# Editing a nanobody against bacterial pantothenate kinase

The target was a bacterial pantothenate kinase, possibly just one domain of it.

Target sequence: MQVYNSETLANKNVLLSKDRRPPDKLEVLEDRIVVYSRDEILEIPINSMRAKALLDRLSYGGELTQEIYI

Starting nanobody (sequential numbering, not an antibody scheme): QVQLQESGGGLVQAGGSLRLSCAASGQTFSIKYVGWFRQAPGKEREFVALINWDDGITYYADSVQGRFTISRDNAETTVYLQMNSLKPEDTAVYYCAAYGRGYRILIYKPDYWGQGTQVTVSS

Folding the sequences together gives this model.
Amino acid sequence: MQVYNSETLANKNVLLSKDRRPPDKLEVLEDRIVVYSRDEILEIPINSMRAKALLDRLSYGGELTQEIYI
Amino acid sequence: QVQLQESGGGLVQAGGSLRLSCAASGQTFSIKYVGWFRQAPGKEREFVALINWDDGITYYADSVQGRFTISRDNAETTVYLQMNSLKPEDTAVYYCAAYGRGYRILIYKPDYWGQGTQVTVSS
Repeated sequence: MQVYNSETLANKNVLLSKDRRPPDKLEVLEDRIVVYSRDEILEIPINSMRAKALLDRLSYGGELTQEIYI
Repeated sequence: QVQLQESGGGLVQAGGSLRLSCAASGQTFSIKYVGWFRQAPGKEREFVALINWDDGITYYADSVQGRFTISRDNAETTVYLQMNSLKPEDTAVYYCAAYGRGYRILIYKPDYWGQGTQVTVSS
């Protein structure tokens, strides 16, 4: 299980589609990704295309200029 | 149906501590998240803290981060809010709230509410 705070998500250009801001927290569980923001919590199945894209971004250590949206 | 009952409210001096409890009963297997809200006189009800029922991971409003701790009892369906370093601005009615299943949980639209417990912090 890994937990990512807002600063880390911002540095990785992981943003919410609704307001173009990083989530407050993101949590990677065995079966899903949980995304926390001020007015909602999103649960993304771990085997979905969106989860795969997020996992690839979160594990990437190189240059992170392109934004990824949740 | 899920029933939520808060307890532990009261009067406390600034700088003091208080622990609130929320006992859940009924179809508690359907609960995904439990949280706490508060409402001061003349203000909108505001989010305080949330705990994931399955894994215990917590989420806090900025105003209480570091002072309040939400937790749950593994053996019972009870959630706690430990409030430390209390300030007069923490004075409010505190509400327990619970959320059911879904991929998108709207924080300000829980499925169940408790009746509230008064917390008063004197200066």

Every structure and every effect on binding below was computed, a judgment from a predicted interface rather than a measurement.

## Step 1: R104S

R104S, in CDR3, was predicted to be strongly deleterious relative to the starting design, the initial reference. Arg104 had formed a salt bridge with the target's Glu40 and lain against its Leu42. Serine has neither the charge nor the reach for that, which probably explains why the variant could not be placed reliably on the target.

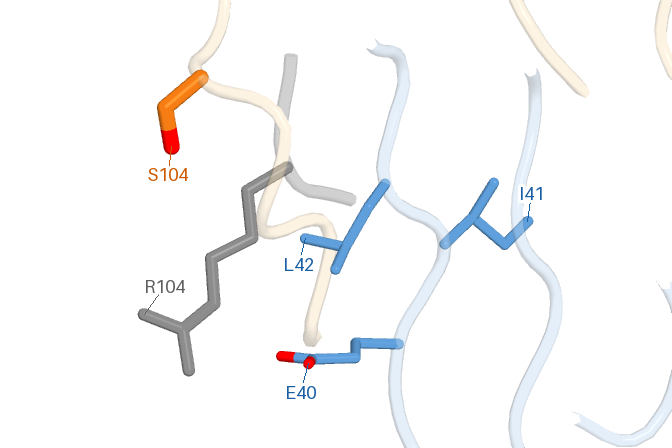
R104S laid onto the earlier pose near Glu40, Ile41 and Leu42, with the old side chain gray, the new one orange and target residues blue. Each close-up shows one of several predicted models, with close polar atoms joined by dashes; the text follows the consensus of the predictions, so the two can differ.

## Step 2: Y33R, I105R and I107Y

Combining Y33R in CDR1 with I105R and I107Y in CDR3 badly underperformed in silico. In the reference, Tyr33 rested on the target's Ile41 and hydrogen-bonded to Glu43. The binder's Ile105 and Ile107 paired backbone to backbone with target Ile41 and Asp39, much as neighboring β-strands do. No dependable binding mode remained, and the loss could not be assigned to any one edit.

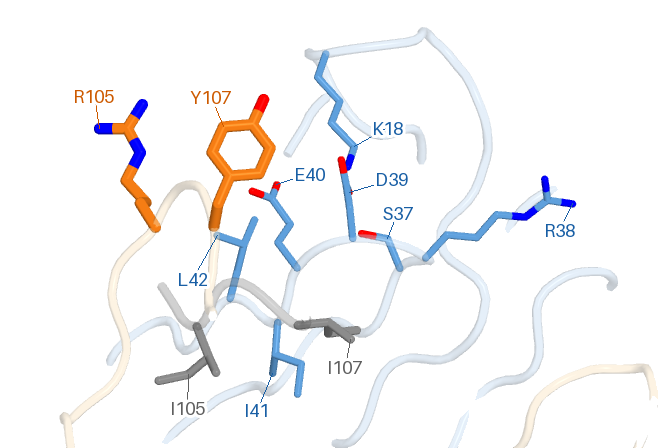
I107Y and I105R laid onto the earlier pose, with target Lys18 and Ser37 through Leu42.

## Step 3: I57R

I57R, in CDR2, was predicted to be beneficial. Ile57 had touched the target's Met1 and Glu27, offering only hydrocarbon to an acidic side chain. Arginine made a salt bridge with Glu27 and also lay against target Leu29, so its charged tip and long aliphatic stem both seemed useful. Elsewhere, the binder's Lys32 was no longer close to the like-charged target Arg32. This became the reference.

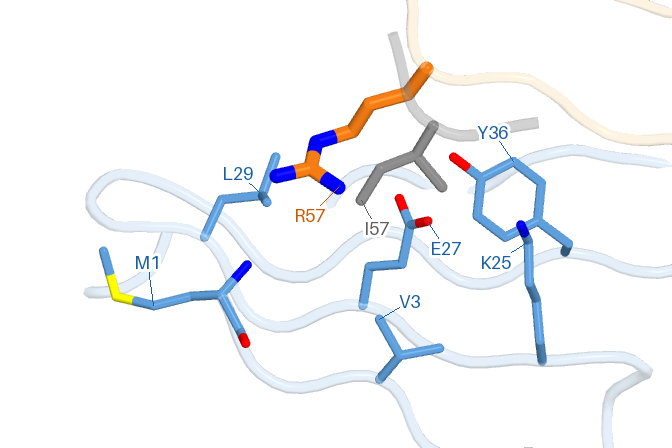
I57R with target Met1, Lys25, Glu27, Leu29 and Tyr36.

## Step 4: L106Y

L106Y, in CDR3, came out neutral in the prediction. Leucine had only grazed the target's Asp39 and Glu40, and tyrosine did the same, although the binder's Arg104 gained some contact with Glu40. Side chains alternate sides along a strand, so position 106 may have been poorly placed to contribute. Leucine stayed.

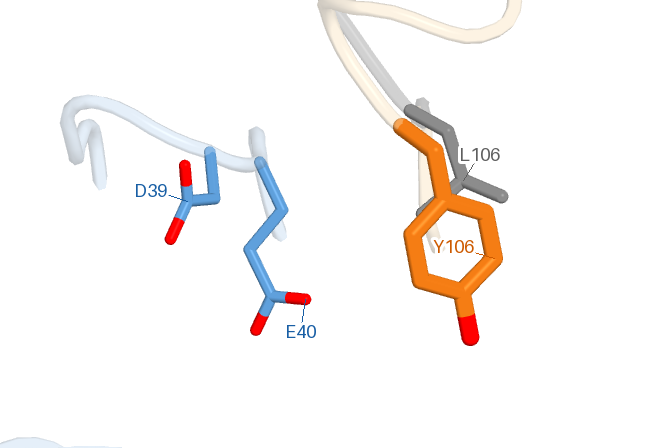
L106Y beside target Asp39 and Glu40.

## Step 5: L50V

With L50V, in CDR2, the nanobody was more likely to bind, by the model. Leu50 had pressed against the target's Ile41, whereas the shorter valine only brushed it. The contacts did not explain the gain, though valine might have eased crowding or suited the nanobody's own strand better. The edit joined I57R in the reference.

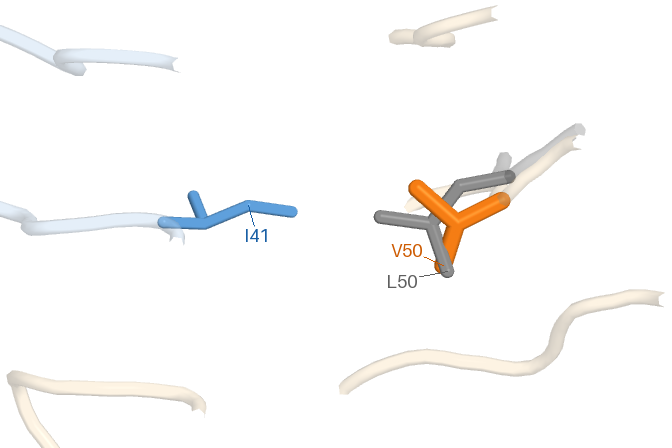
L50V next to target Ile41.

## Step 6: R57I

The reversion R57I underperformed the reference in silico. Arg57 had contacted the target's Met1, Glu27 and Leu29, while isoleucine kept only Leu29 and could not form the Glu27 salt bridge. This supported the idea that hydrophobic contact alone was second best here, and arginine was retained.

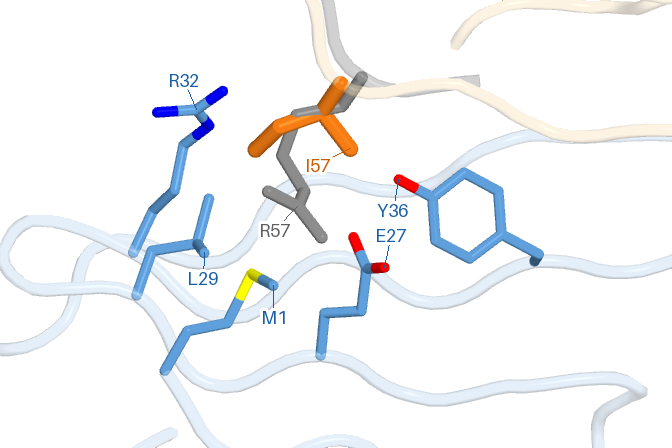
R57I with target Met1, Glu27, Leu29, Arg32 and Tyr36.

## Step 7: Y33H, Y59I and Y103F

Y33H, Y59I and Y103F, spread across the three CDRs, were together predicted to be highly deleterious. His33 lost the hydrogen bond to target Glu43 and most of the contact with Ile41. Tyr59 had lain along the target's Asp24, Tyr36 and Ser37, hydrogen-bonding to Asp24 and the Ser37 backbone. Isoleucine offered only nonpolar contact with Tyr36 and Ile41.

Phe103 preserved tyrosine's contacts with target Glu43 and Pro45, and nearby CDR3 residues gained packing. That made the lost hydrogen bonds at 33 and 59 the likelier cause, though neither edit was isolated.

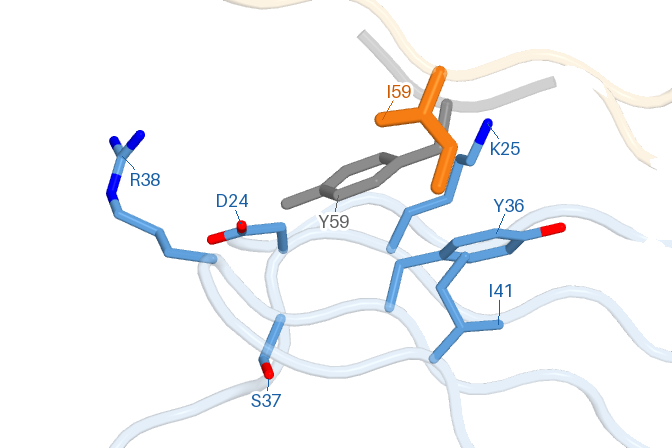
Y59I among target Asp24, Tyr36, Ser37 and Ile41.

## Step 8: Y103G

Y103G made no appreciable predicted difference. Removing the ring ended its contact with the target's Glu43 and Pro45, but the backbone hydrogen bond to Glu43 survived. In this background the main chain apparently did the useful work at 103. The reference kept tyrosine.

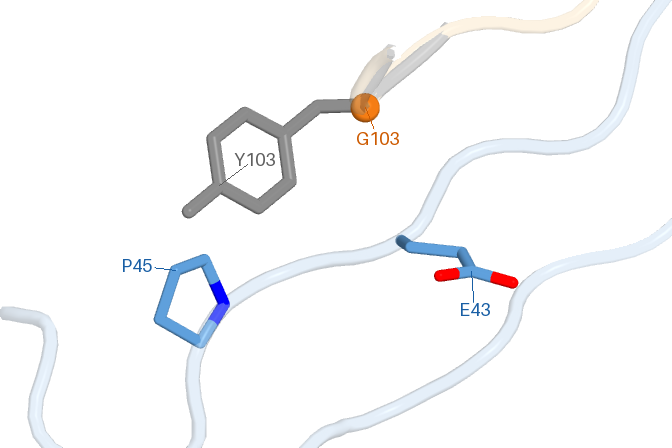
Y103G beside target Glu43 and Pro45.

## Step 9: Y33G, N52Y and T58S

The model found the combination of Y33G, N52Y and T58S much less likely to bind. Gly33 had no consistent contact with the target. In CDR2, Tyr52 replaced a marginal asparagine and took over the former role of Tyr33, touching target Ile41 and hydrogen-bonding to Glu43. Ser58 lost the backbone hydrogen bond that threonine had made to target Lys25, and the binder's Tyr59 lost packing against Asp24.

Supplying similar contacts from another position was therefore not enough in this combination, perhaps because CDR2 had loosened.

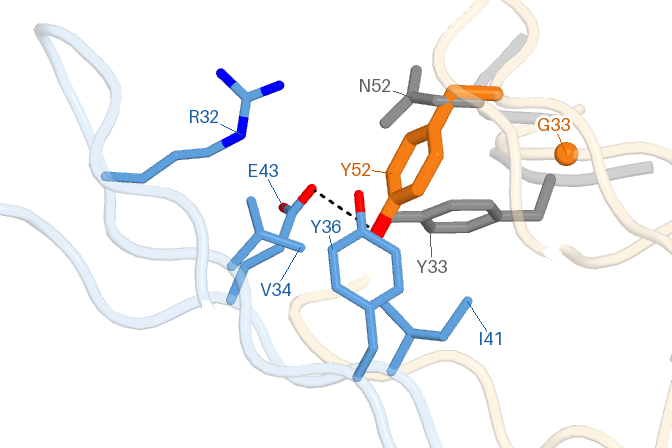
N52Y and Y33G with target Arg32, Val34, Ile41 and Glu43.

## Step 10: L106Y

L106Y, now on the background containing Val50, was predicted to be neutral. This time tyrosine did settle against the target's Glu40, where leucine had made only glancing contact. The extra surface brought no evident benefit, so the edit was left out.

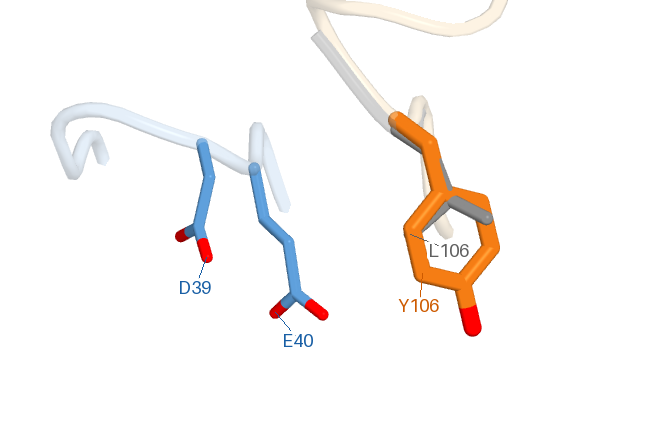
L106Y with target Asp39 and Glu40.

## Step 11: Y108R

Y108R, in CDR3, fell far short of the reference in silico. Tyr108 had only skimmed the target's Arg38 and Asp39, but with arginine the nanobody sat differently, and residue 108 paired its backbone with target Ile41, previously the partner of Ile105. The binder's Tyr59 lost its hold on Ser37, and its Lys32 approached target Arg32.

The strand pairing appeared to have slipped out of register. A residue with little direct contact may still help set a loop's position.

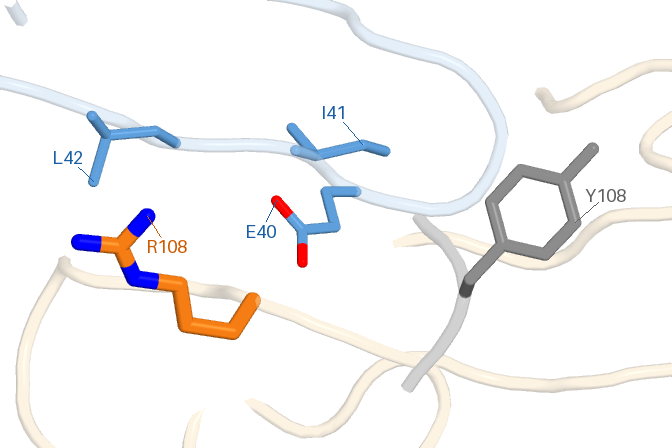
Y108R, with the old binder laid onto the new pose, near target Glu40, Ile41 and Leu42.

## Step 12: Y103H

Y103H performed about as well as the reference in silico and was not adopted. Histidine kept the backbone hydrogen bond to target Glu43 and the contact with Pro45, giving up only the packing against Glu43. As in step 8, this background seemed fairly indifferent to the side chain.

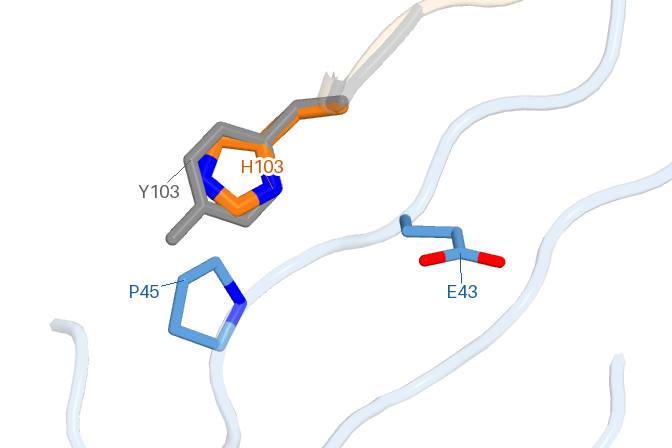
Y103H beside target Glu43 and Pro45.

## Step 13: Y33R, Y103L and R104P

A large predicted loss followed Y33R, Y103L and R104P, and the model could not settle on a pose. Proline removed the charge that had paired with target Glu40, and its ring, lacking a backbone NH, is generally awkward in a strand. Tyr33 also gave up its place on target Ile41. Step 1 made the loss of Arg104 a plausible cause, but the other edits could have contributed.

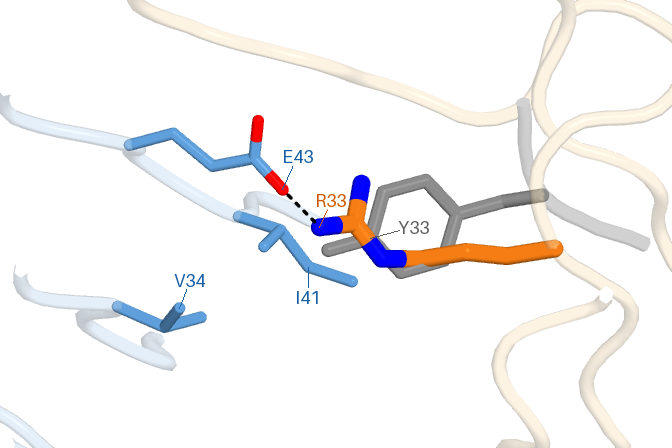
Y33R with target Val34, Ile41 and Glu43.

## Step 14: Y59W, L106F and Y108F

Y59W, L106F and Y108F together made binding far less likely, by the model. Trp59 lay against the target's Asp24, Lys25 and Tyr36 but made none of tyrosine's hydrogen bonds. Phe106 and Phe108 gained contact with target Glu40 and Asp39, while the binder's Arg104 came close to the like-charged target Arg50.

As in step 7, added packing did not rescue a variant missing the Tyr59 hydroxyl, although that loss was again mixed with other changes.

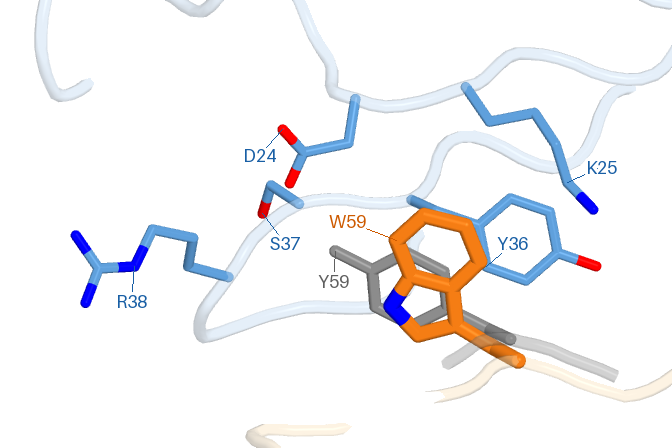
Y59W with target Asp24, Lys25, Tyr36 and Ser37.

## Step 15: V50Q, Y103N and R104N

The set V50Q, Y103N and R104N was predicted to be severely deleterious, leaving no trustworthy pose. Glutamine put a polar group where valine had bordered the target's hydrophobic Ile41. Asn104 was too short and uncharged to reproduce arginine's interactions with target Glu40 and Leu42. The edits could not be separated, but the result matched the other replacements of Arg104.

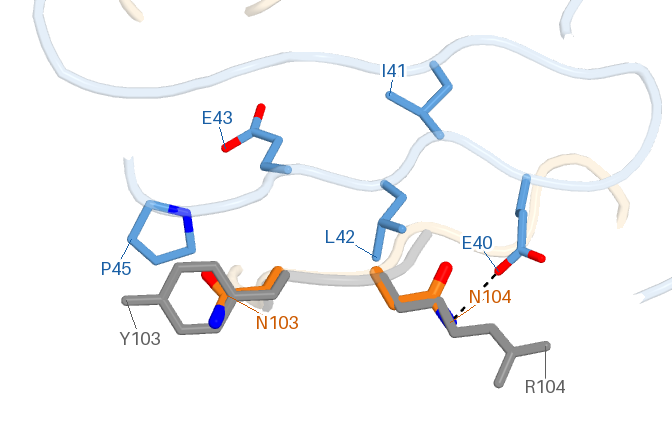
Y103N and R104N along target Glu40 through Glu43 and Pro45.

## Step 16: R57K

R57K left the nanobody less likely to bind, by the model. Lysine kept the positive charge yet lost the salt bridge, only brushing the target's Met1, Glu27, Leu29 and Tyr36. Charge alone was evidently insufficient. Arginine's longer reach and broad, flat guanidinium probably let it engage Glu27 while resting on the nonpolar neighbors.

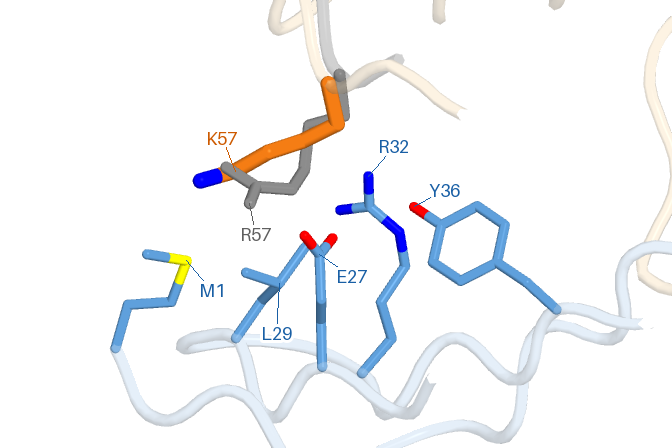
R57K with target Met1, Glu27, Leu29 and Tyr36.

## Step 17: D55Q, G100L and Y103G

D55Q in CDR2, with G100L and Y103G in CDR3, outperformed the reference in silico. Gln55 traded aspartate's salt bridge to target Arg32 for light contact with Leu29, Asp31 and Arg32. Leu100, like the glycine before it, had no consistent target contact. Gly103 kept the backbone pairing with target Glu43 and added a further hydrogen bond to it from the main chain.

The binder's Ile105 now packed against target Ile41 and Glu43, though its Lys32 lost a salt bridge to Glu43 and Arg57 neared target Lys25. A closer fit of CDR3 may have outweighed these costs. Since Y103G alone had been neutral, the gain belonged to the combination, and all three edits entered the reference.

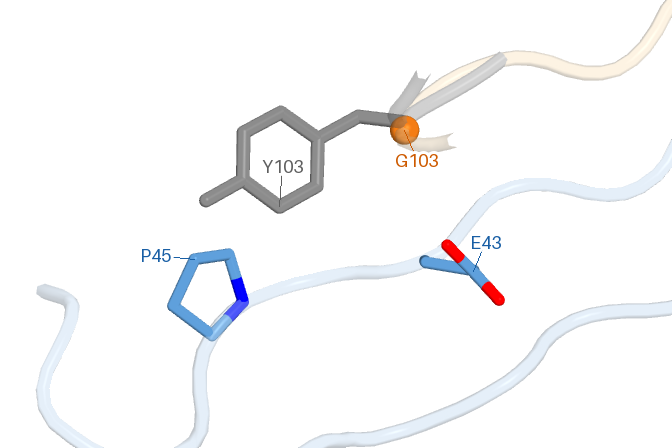
Y103G with target Glu43 and Pro45.

## Step 18: I107Y

I107Y was predicted to be strongly deleterious. Ile107 had paired its backbone with target Asp39 and nestled against Asp39, Glu40 and Ile41. Tyrosine lost that pairing, instead hydrogen-bonding to Glu40 and touching Leu42 as the nanobody shifted. In CDR2, Thr58 and Tyr59 lost their hydrogen bonds to target Lys25 and Asp24.

The ring was probably too bulky for the original arrangement. This edit had also been part of step 2, and here it did the damage alone.

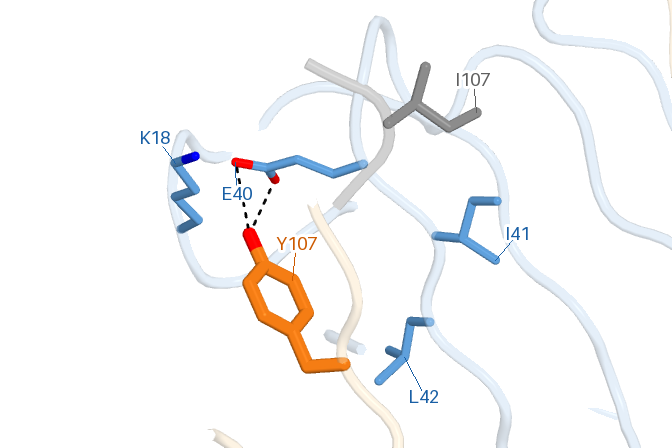
I107Y, with the old binder laid onto the new pose, near target Lys18, Glu40, Ile41 and Leu42.

## Step 19: G103Y

The reversion G103Y underperformed by a wide margin in silico. Tyrosine kept the backbone pairing with target Glu43 and regained Pro45, but glycine's additional hydrogen bond disappeared. So did the contact between Ile105 and Glu43 and the salt bridge from Arg57 to target Glu27, while Gln55 gained a hydrogen bond to target Arg32.

The same two residues had been interchangeable in step 8. Glycine thus seemed to matter once Gln55 and Leu100 were present, perhaps by giving the altered CDR3 room or flexibility.

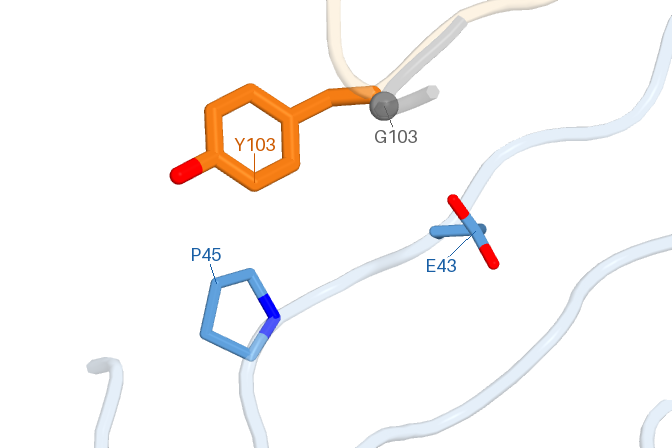
G103Y beside target Glu43 and Pro45.

## The resulting design

The best design was that of step 17, carrying L50V, D55Q, I57R, G100L and Y103G. It far outperformed the start in silico, and its interface was predicted with confidence.

Final sequence: QVQLQESGGGLVQAGGSLRLSCAASGQTFSIKYVGWFRQAPGKEREFVAVINWDQGRTYYADSVQGRFTISRDNAETTVYLQMNSLKPEDTAVYYCAAYLRGGRILIYKPDYWGQGTQVTVSS

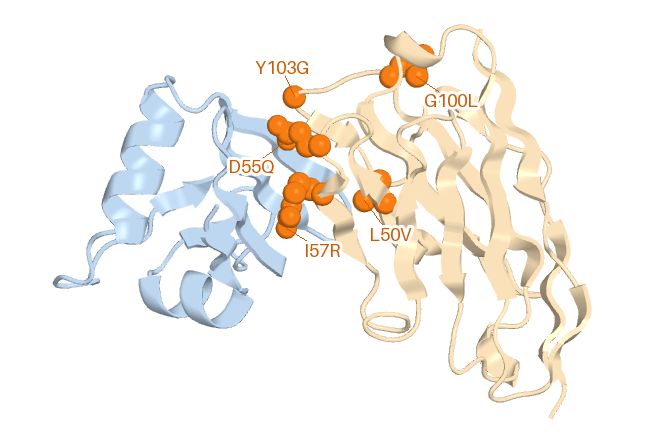
The final complex, with the target pale blue, the binder pale orange and side chains that differ from the start as orange spheres.

## What this target wants from a binder

The predictions favored a CDR3 running along the target's Asp39 to Glu43, with binder positions 103, 105 and 107 pairing through their backbones. Position 104 called for arginine, reaching Glu40 and lying over Leu42. Isoleucine suited 107 and, at 105, covered target Ile41, while glycine was preferred at 103 alongside Gln55 and Leu100. Position 106 gained nothing from an aromatic ring.

Outside CDR3, the model preferred arginine at 57 to isoleucine or lysine for the target's Glu27, Met1 and Leu29, and valine to leucine at 50 beside Ile41. Tyr33 and Tyr59 combined ring packing with hydrogen bonds, to Glu43 and to Asp24 and Ser37 respectively, though they were only ever replaced along with other residues. The backbone of Thr58 held target Lys25, and framework Asp62 formed a salt bridge with target Arg38.

The predictions argued against removing Arg104, putting a bulky ring at 107 or arginine at 108, and trading the tyrosines' hydrogen bonds for packing alone. They favored preserving the strand register over simply adding contacts.